# Substitutions in a minibinder against ribosomal protein uL10

The target is the bacterial large ribosomal subunit protein uL10.

Target sequence: MKTREQKQREIELLADAFRRSPNIFLISFEGLSVAKDWELRRRLRQAANGGITYRVVKNRLAQKAAQGTPLEALSDQFRGMTAVALSQDDPVTVAKVLTEFAKENRGLQFKGAIVEGRVIDLEQVKALASLPSRAELLAQIAGLIHLQAQRIVNVINGVTRNLVVVLGQVRDQKAAE

Starting binder sequence: SPDENETPEEKEERDRRDLARFLKNAEKAYIKGAKAFHKVLGDDPEAWKGFDKGFYRAFIKSYLDMVAAKNQ

Predicted structure:
Amino acid sequence: MKTREQKQREIELLADAFRRSPNIFLISFEGLSVAKDWELRRRLRQAANGGITYRVVKNRLAQKAAQGTPLEALSDQFRGMTAVALSQDDPVTVAKVLTEFAKENRGLQFKGAIVEGRVIDLEQVKALASLPSRAELLAQIAGLIHLQAQRIVNVINGVTRNLVVVLGQVRDQKAAE
Amino acid sequence: SPDENETPEEKEERDRRDLARFLKNAEKAYIKGAKAFHKVLGDDPEAWKGFDKGFYRAFIKSYLDMVAAKNQ
Repeated sequence: MKTREQKQREIELLADAFRRSPNIFLISFEGLSVAKDWELRRRLRQAANGGITYRVVKNRLAQKAAQGTPLEALSDQFRGMTAVALSQDDPVTVAKVLTEFAKENRGLQFKGAIVEGRVIDLEQVKALASLPSRAELLAQIAGLIHLQAQRIVNVINGVTRNLVVVLGQVRDQKAAE
Repeated sequence: SPDENETPEEKEERDRRDLARFLKNAEKAYIKGAKAFHKVLGDDPEAWKGFDKGFYRAFIKSYLDMVAAKNQ
């Protein structure tokens, strides 16, 4: 049995994880056996090489930890058997694993998600799952660059400005460090 | 707005075409950004991890914006 101090430490660690993770998927695992929970954890671990945190949460502690984060908008979903899947940079992989697993296992039900700080619904999670994963996209592009390094200059025409501006902001933050 | 008489099969094909077009534009944006980034920071592996992370975040946000706009 955990002390009051241990529970408070868990709230603080969970709150830090929620603040650091722009991508949070909230699920019900009530109908999952222990074996199926182990399989879900295995798939998440394998798909992201350890970049996804999957945790069963105590609802009261998670509600306290979610205060002041975008996850607070889903506070009413912390009921019953609840787990969270957290990712800092690869929500597509999480969405793919969760949607595929839910098709095979009716005991897993989607409760809500935060992706890049915004609340999204189940249809948007399914749409997200149809994107290439980070690894797939970058491998496809890296293959093109390797084969056509000189042609990179020729492909620049027609590129949307919005994506370049956002990427420039990341570069500027790095340079200011 | 979407065609109200659109069949599920027609919607699925439209969504497939839209995704393909989005991916093509994202590839062009990546190449342009990578080239500009390389001029500033060269081949520093840690800097490139930051660039790739930022690109993928922008890619996700742009896709979700496109999906939201199609539903309006």

All structures and binding outcomes here are computed predictions, not measurements.

## The second helix and its partners

Binder Arg57 lies against target Glu116 and forms a salt bridge with it. Is Arg57Gln predicted to strengthen or weaken binding? Neither: predicted binding stays about the same, so the starting design remains the reference, the best design so far. Gln57 still touches Glu116 in an adjusted pose, suggesting that the charge pair is dispensable.

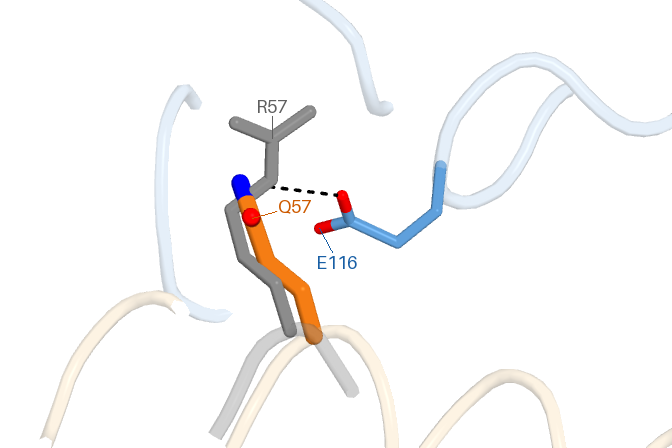
Arg57Gln beside target Glu116, with the old side chain gray, the new one orange and target residues blue. Throughout, dashed lines are the polar contacts of just the one model drawn; the text follows the consensus of the predictions, so the two can differ.

Binder Tyr56 nestles among target Val92, Ser133, Arg134 and Leu137, and hydrogen-bonds to the backbone of Pro132 and Arg134. Should we expect Tyr56Thr to keep, gain or lose binding? It is expected to lose binding. The mutant cannot be placed reliably, probably because threonine is too short to replace the ring and its hydrogen bonds.

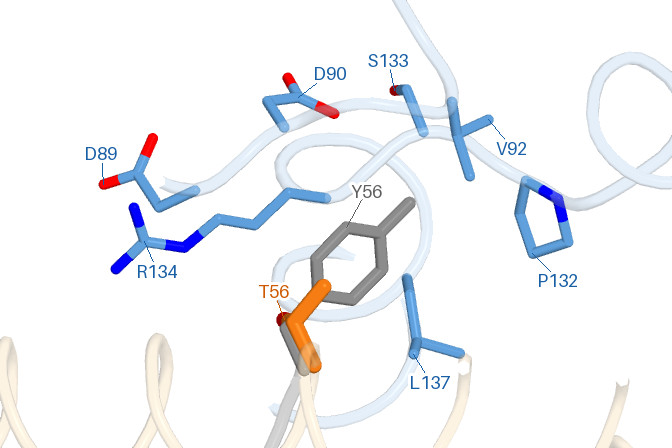
Tyr56Thr laid onto the reference pose, near target Val92, Pro132, Ser133, Arg134 and Leu137.

Is Tyr56Ser, which replaces the same well-connected ring, expected to increase affinity? No, a decrease is expected. Again no dependable pose emerges, and a hydroxyl without tyrosine's reach and bulk appears insufficient.

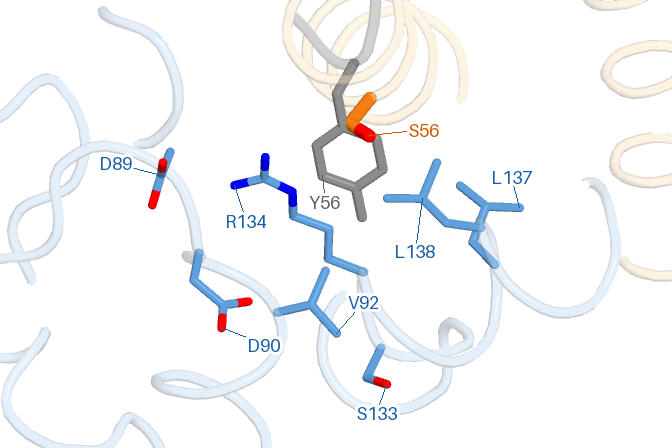
Tyr56Ser among target Val92, Ser133, Arg134 and Leu137.

Binder Phe51 has no steady contact with the target. Does Phe51Ile gain or lose affinity? It loses predicted affinity, and its placement is uncertain. Contacts do not explain this, though the ring might support the binder's own fold.

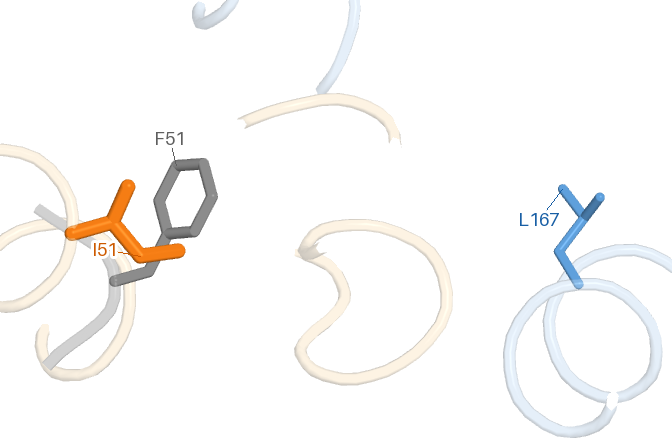
Phe51Ile with target Leu167.

Binder Ile60 rests against target Pro91, Glu116 and Leu128. How is binding affected by Ile60Thr? Hardly at all, in the prediction. Thr60 meets target Val92 and Leu131 as the binder resettles. Binder Lys53 gains a salt bridge to target Asp89, and binder Leu64 reaches target Leu128. These gains may offset two losses: binder Lys61 leaves target Glu116, and binder Tyr63 drops its hydrogen bond to target Ser130.

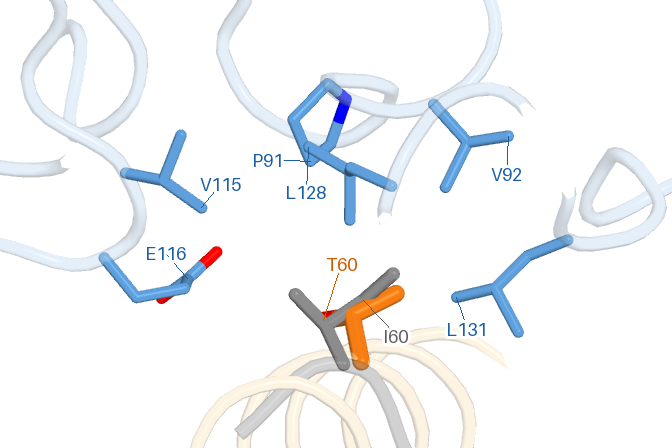
Ile60Thr among target Pro91, Val92, Glu116, Leu128 and Leu131.

Binder Ala47 has no lasting partner on the target. Is Ala47Leu predicted to strengthen or weaken binding? Neither, and the reference stands. The pose moves, but leucine also finds no partner, so its extra nonpolar surface presumably goes unused.

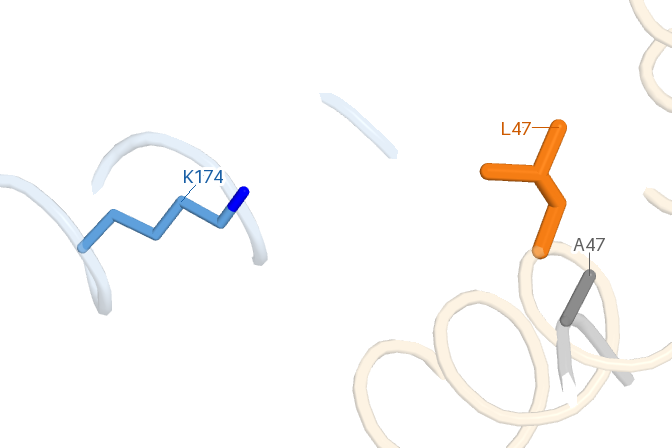
Ala47Leu with target Lys174.

Binder Lys61 touches target Glu116 without forming a salt bridge. Would Lys61Ile keep, gain or lose binding? It is predicted to gain binding, and this mutant becomes the reference. Ile61 contacts both Glu116 and Arg118 of the target. In the altered pose, binder Leu64 adds contacts with target Ile120 and Gln124, including a hydrogen bond from its own backbone to Gln124, while binder Tyr63 loses its bond to target Ser130. Removing a positive charge near Arg118 may help, as may the fuller seating of Leu64.

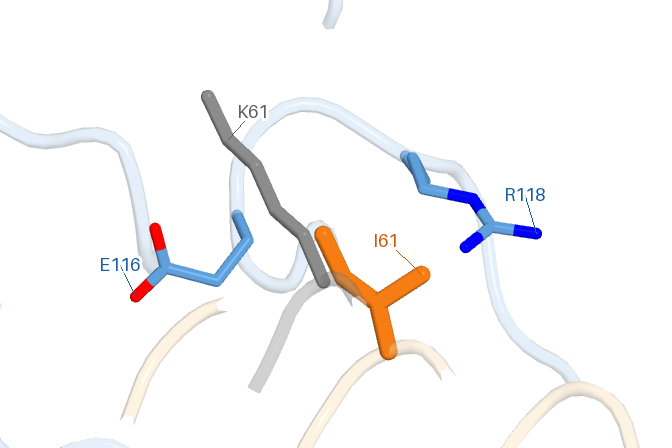
Lys61Ile beside target Glu116 and Arg118.

## Around target Arg134 and Leu137

Binder Asp52 leans on target Leu138. Is Asp52Ser expected to increase affinity? No, affinity is expected to fall. Ser52 only grazes target Arg134. As the binder moves, its Phe55 picks up target Ile141 and Leu163, but its Phe59 leaves target Pro132. Serine may be too small to hold the Leu138 contact, and it removes a negative charge near an arginine.

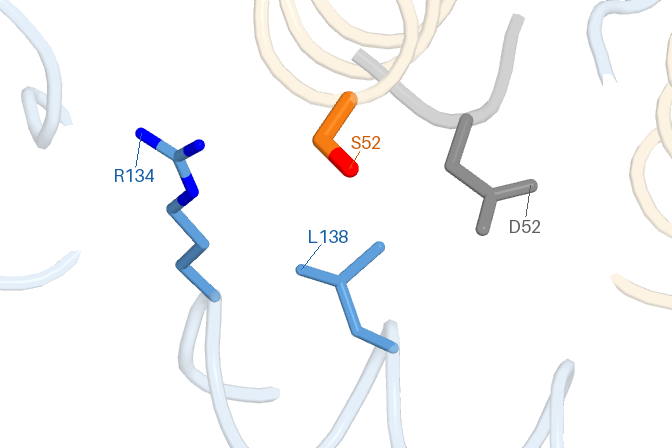
Asp52Ser with target Arg134 and Leu138.

Binder Phe59 sits against target Leu131, Pro132 and Leu137. Does Phe59Trp gain or lose affinity? It loses a great deal of predicted affinity. No trustworthy arrangement of the complex is found, suggesting that this nonpolar patch cannot accommodate the larger double ring.

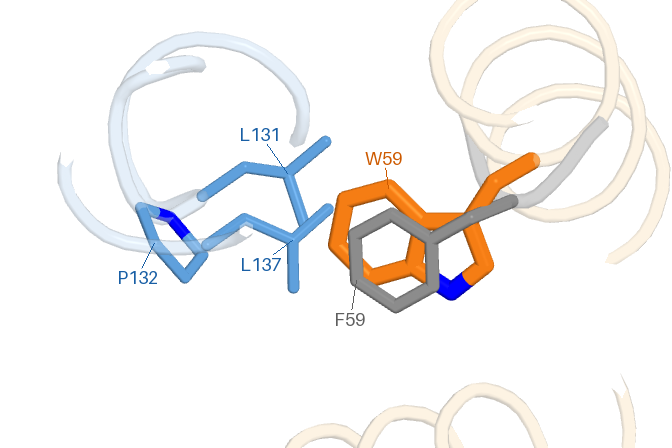
Phe59Trp with target Leu131, Pro132 and Leu137.

Binder Lys49 makes no consistent target contact. How is binding affected by Lys49Trp? Negatively, according to the prediction. Trp49 lies against target Arg134, but the binder also moves, and accommodating the bulky ring may cost more than that contact returns.

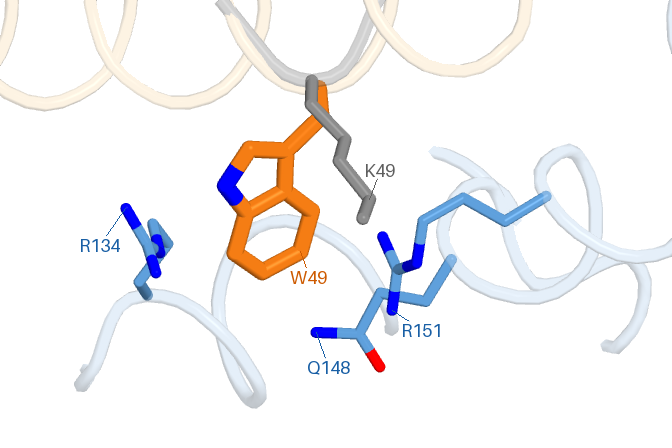
Lys49Trp near target Arg134, Gln148 and Arg151, with the old binder laid onto the new pose.

Is Lys49Glu, at that same unpartnered position, predicted to strengthen or weaken binding? It is predicted to strengthen it, and joins Lys61Ile in the reference. Glu49 forms a salt bridge with target Arg134, which binder Lys53 now also touches. The likely benefit is that an opposite charge replaces a like charge near the arginine, something neutral tryptophan cannot offer.

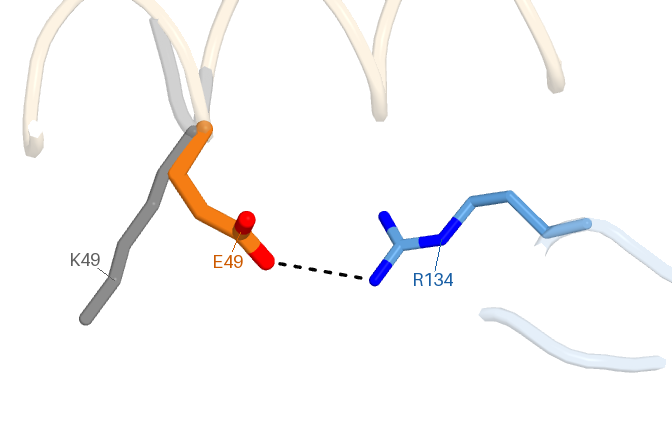
Lys49Glu near target Arg134, with the old binder laid onto the new pose.

## Along the length of the second helix

Binder Leu64 fits among target Val115, Ile120, Gln124 and Leu128, and its backbone hydrogen-bonds to Gln124. Should we expect Leu64Phe to keep, gain or lose binding? A large loss is expected. The mutant has no well-defined position on the target, plausibly because a rigid ring crowds a pocket that leucine already fills.

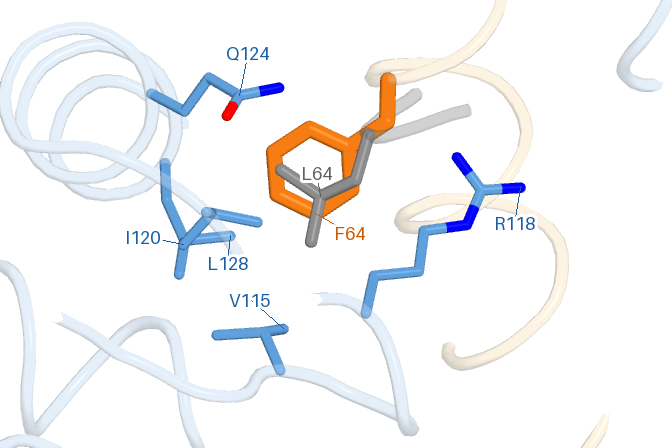
Leu64Phe among target Val115, Arg118, Ile120, Gln124 and Leu128.

In the current reference, binder Lys53 forms a salt bridge with target Asp89 and touches target Arg134. Is Lys53Gln expected to increase affinity? No, little change is expected. Gln53 touches Asp89 and hydrogen-bonds to its backbone and to Arg134, which may compensate for the lost charge pair.

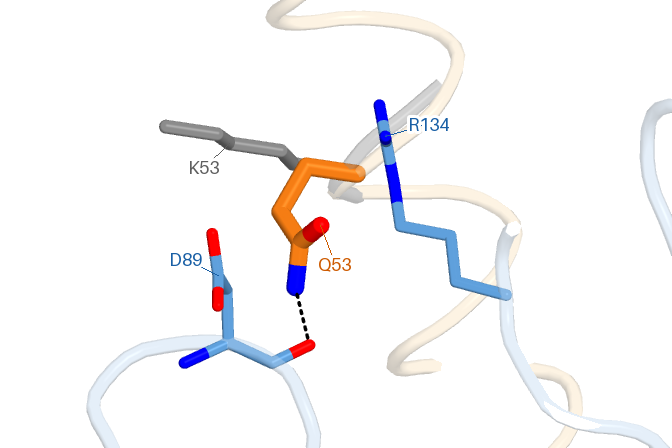
Lys53Gln with target Asp89 and Arg134, the old binder laid onto the new pose.

Binder Gly50 does not steadily engage the target. Does Gly50Ile gain or lose affinity? Neither: computed affinity is about unchanged. Although the pose adjusts, isoleucine makes no stable contact either, so the added bulk seems merely tolerated.

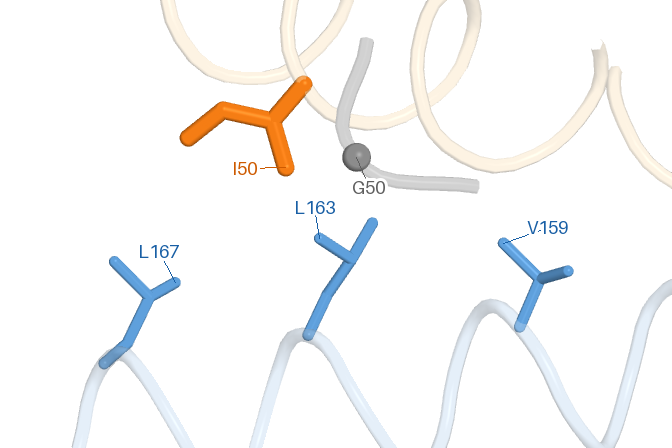
Gly50Ile with target Val159, Leu163 and Leu167.

## Facing the target from Val115 to Leu137

Binder Ile60 now contacts target Pro91, Val92 and Leu128. How is binding affected by Ile60Trp? Predicted binding suffers. Trp60 keeps those partners and adds target Val115 and Glu116, but binder Leu64 loses its backbone hydrogen bond to target Gln124. The large ring may lever the helix out of place, a problem the smaller threonine would avoid.

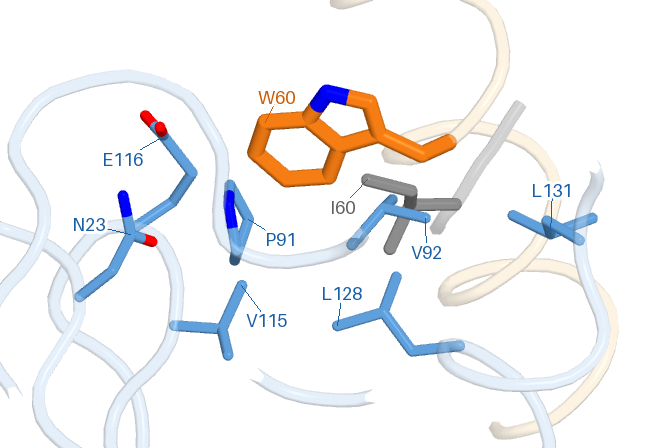
Ile60Trp among target Pro91, Val92, Val115, Glu116 and Leu128.

Binder Ile61 touches only target Glu116 in the current reference. Is Ile61Val predicted to strengthen or weaken binding? Predicted binding is about the same, so isoleucine stays. Val61 reaches target Glu116 and Arg118, and either branched, uncharged side chain seems adequate.

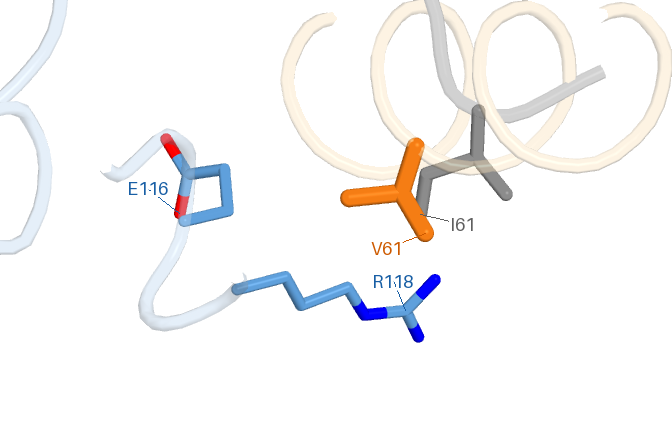
Ile61Val beside target Glu116 and Arg118.

Binder Val67, toward the end of the second helix, rests on target Ala127. Would Val67Ser keep, gain or lose binding? It is predicted to lose binding by a wide margin. Ser67 just brushes target Gln124, and binder Leu64 loses both its packing and its hydrogen bond with that residue. Valine's nonpolar contact probably holds this end of the helix down.

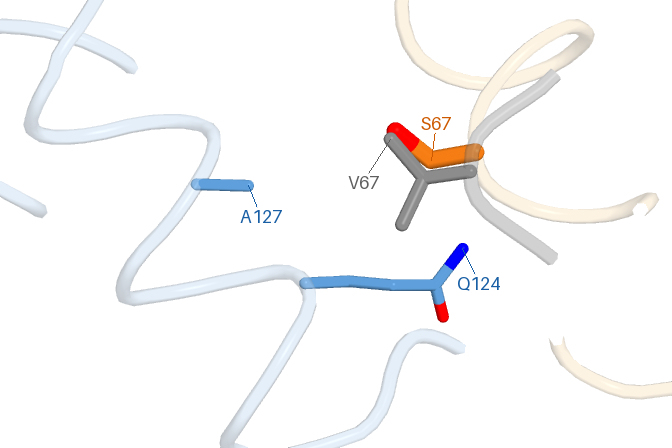
Val67Ser with target Gln124 and Ala127.

Binder Phe59 still lies against target Leu131, Pro132 and Leu137. Is Phe59Val expected to increase affinity? Yes, an increase is expected, and the substitution enters the reference. Val59 retains only Leu137, while binder Phe55 gains contact with target Ile141. Given the tryptophan result, less bulk here may let the helix settle more favorably.

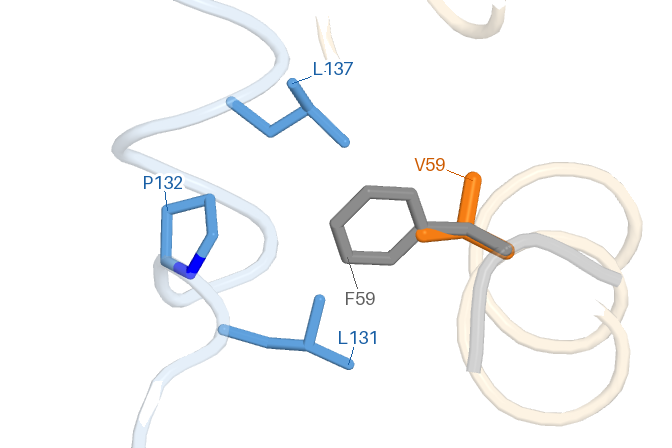
Phe59Val with target Leu131, Pro132 and Leu137.

## The whole interface

The best design overall carries Lys49Glu, Phe59Val and Lys61Ile. Its interface is confidently modelled, and its predicted binding is far better than that of the starting design.

Final binder sequence: SPDENETPEEKEERDRRDLARFLKNAEKAYIKGAKAFHKVLGDDPEAWEGFDKGFYRAVIISYLDMVAAKNQ

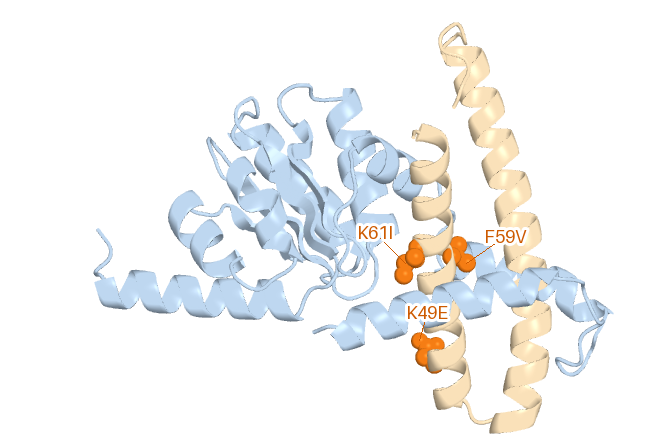
The final complex, with the target pale blue, the binder pale orange and side chains that differ from the start as orange spheres.

The predictions favor a binder whose second helix carries the interface through tyrosine at 56, leucine at 64 and valine at 67. The tyrosine combines ring packing with hydrogen bonds to the target backbone, while the two aliphatic residues cover the target's surface around Gln124, Ala127 and Leu128. In the first helix, binder Leu23, Glu27 and Tyr30 add contacts between target Pro132 and Ile145, though their importance is untested.

Around these anchors, the predictions favor compact branched side chains at binder positions 59, 60 and 61, and acidic ones near target Arg134: glutamate at 49 and aspartate at 52. Binder Phe51 is worth keeping despite its lack of steady contact. Positions 53 and 57 each accept glutamine, and larger nonpolar residues at 47 or 50 bring no evident gain.

The choices to avoid are tryptophan at 49, 59 or 60, phenylalanine at 64, and small hydroxyl-bearing side chains at 52, 56 or 67. Against this target, predicted binding appears to depend more on matching size and charge than on touching more residues.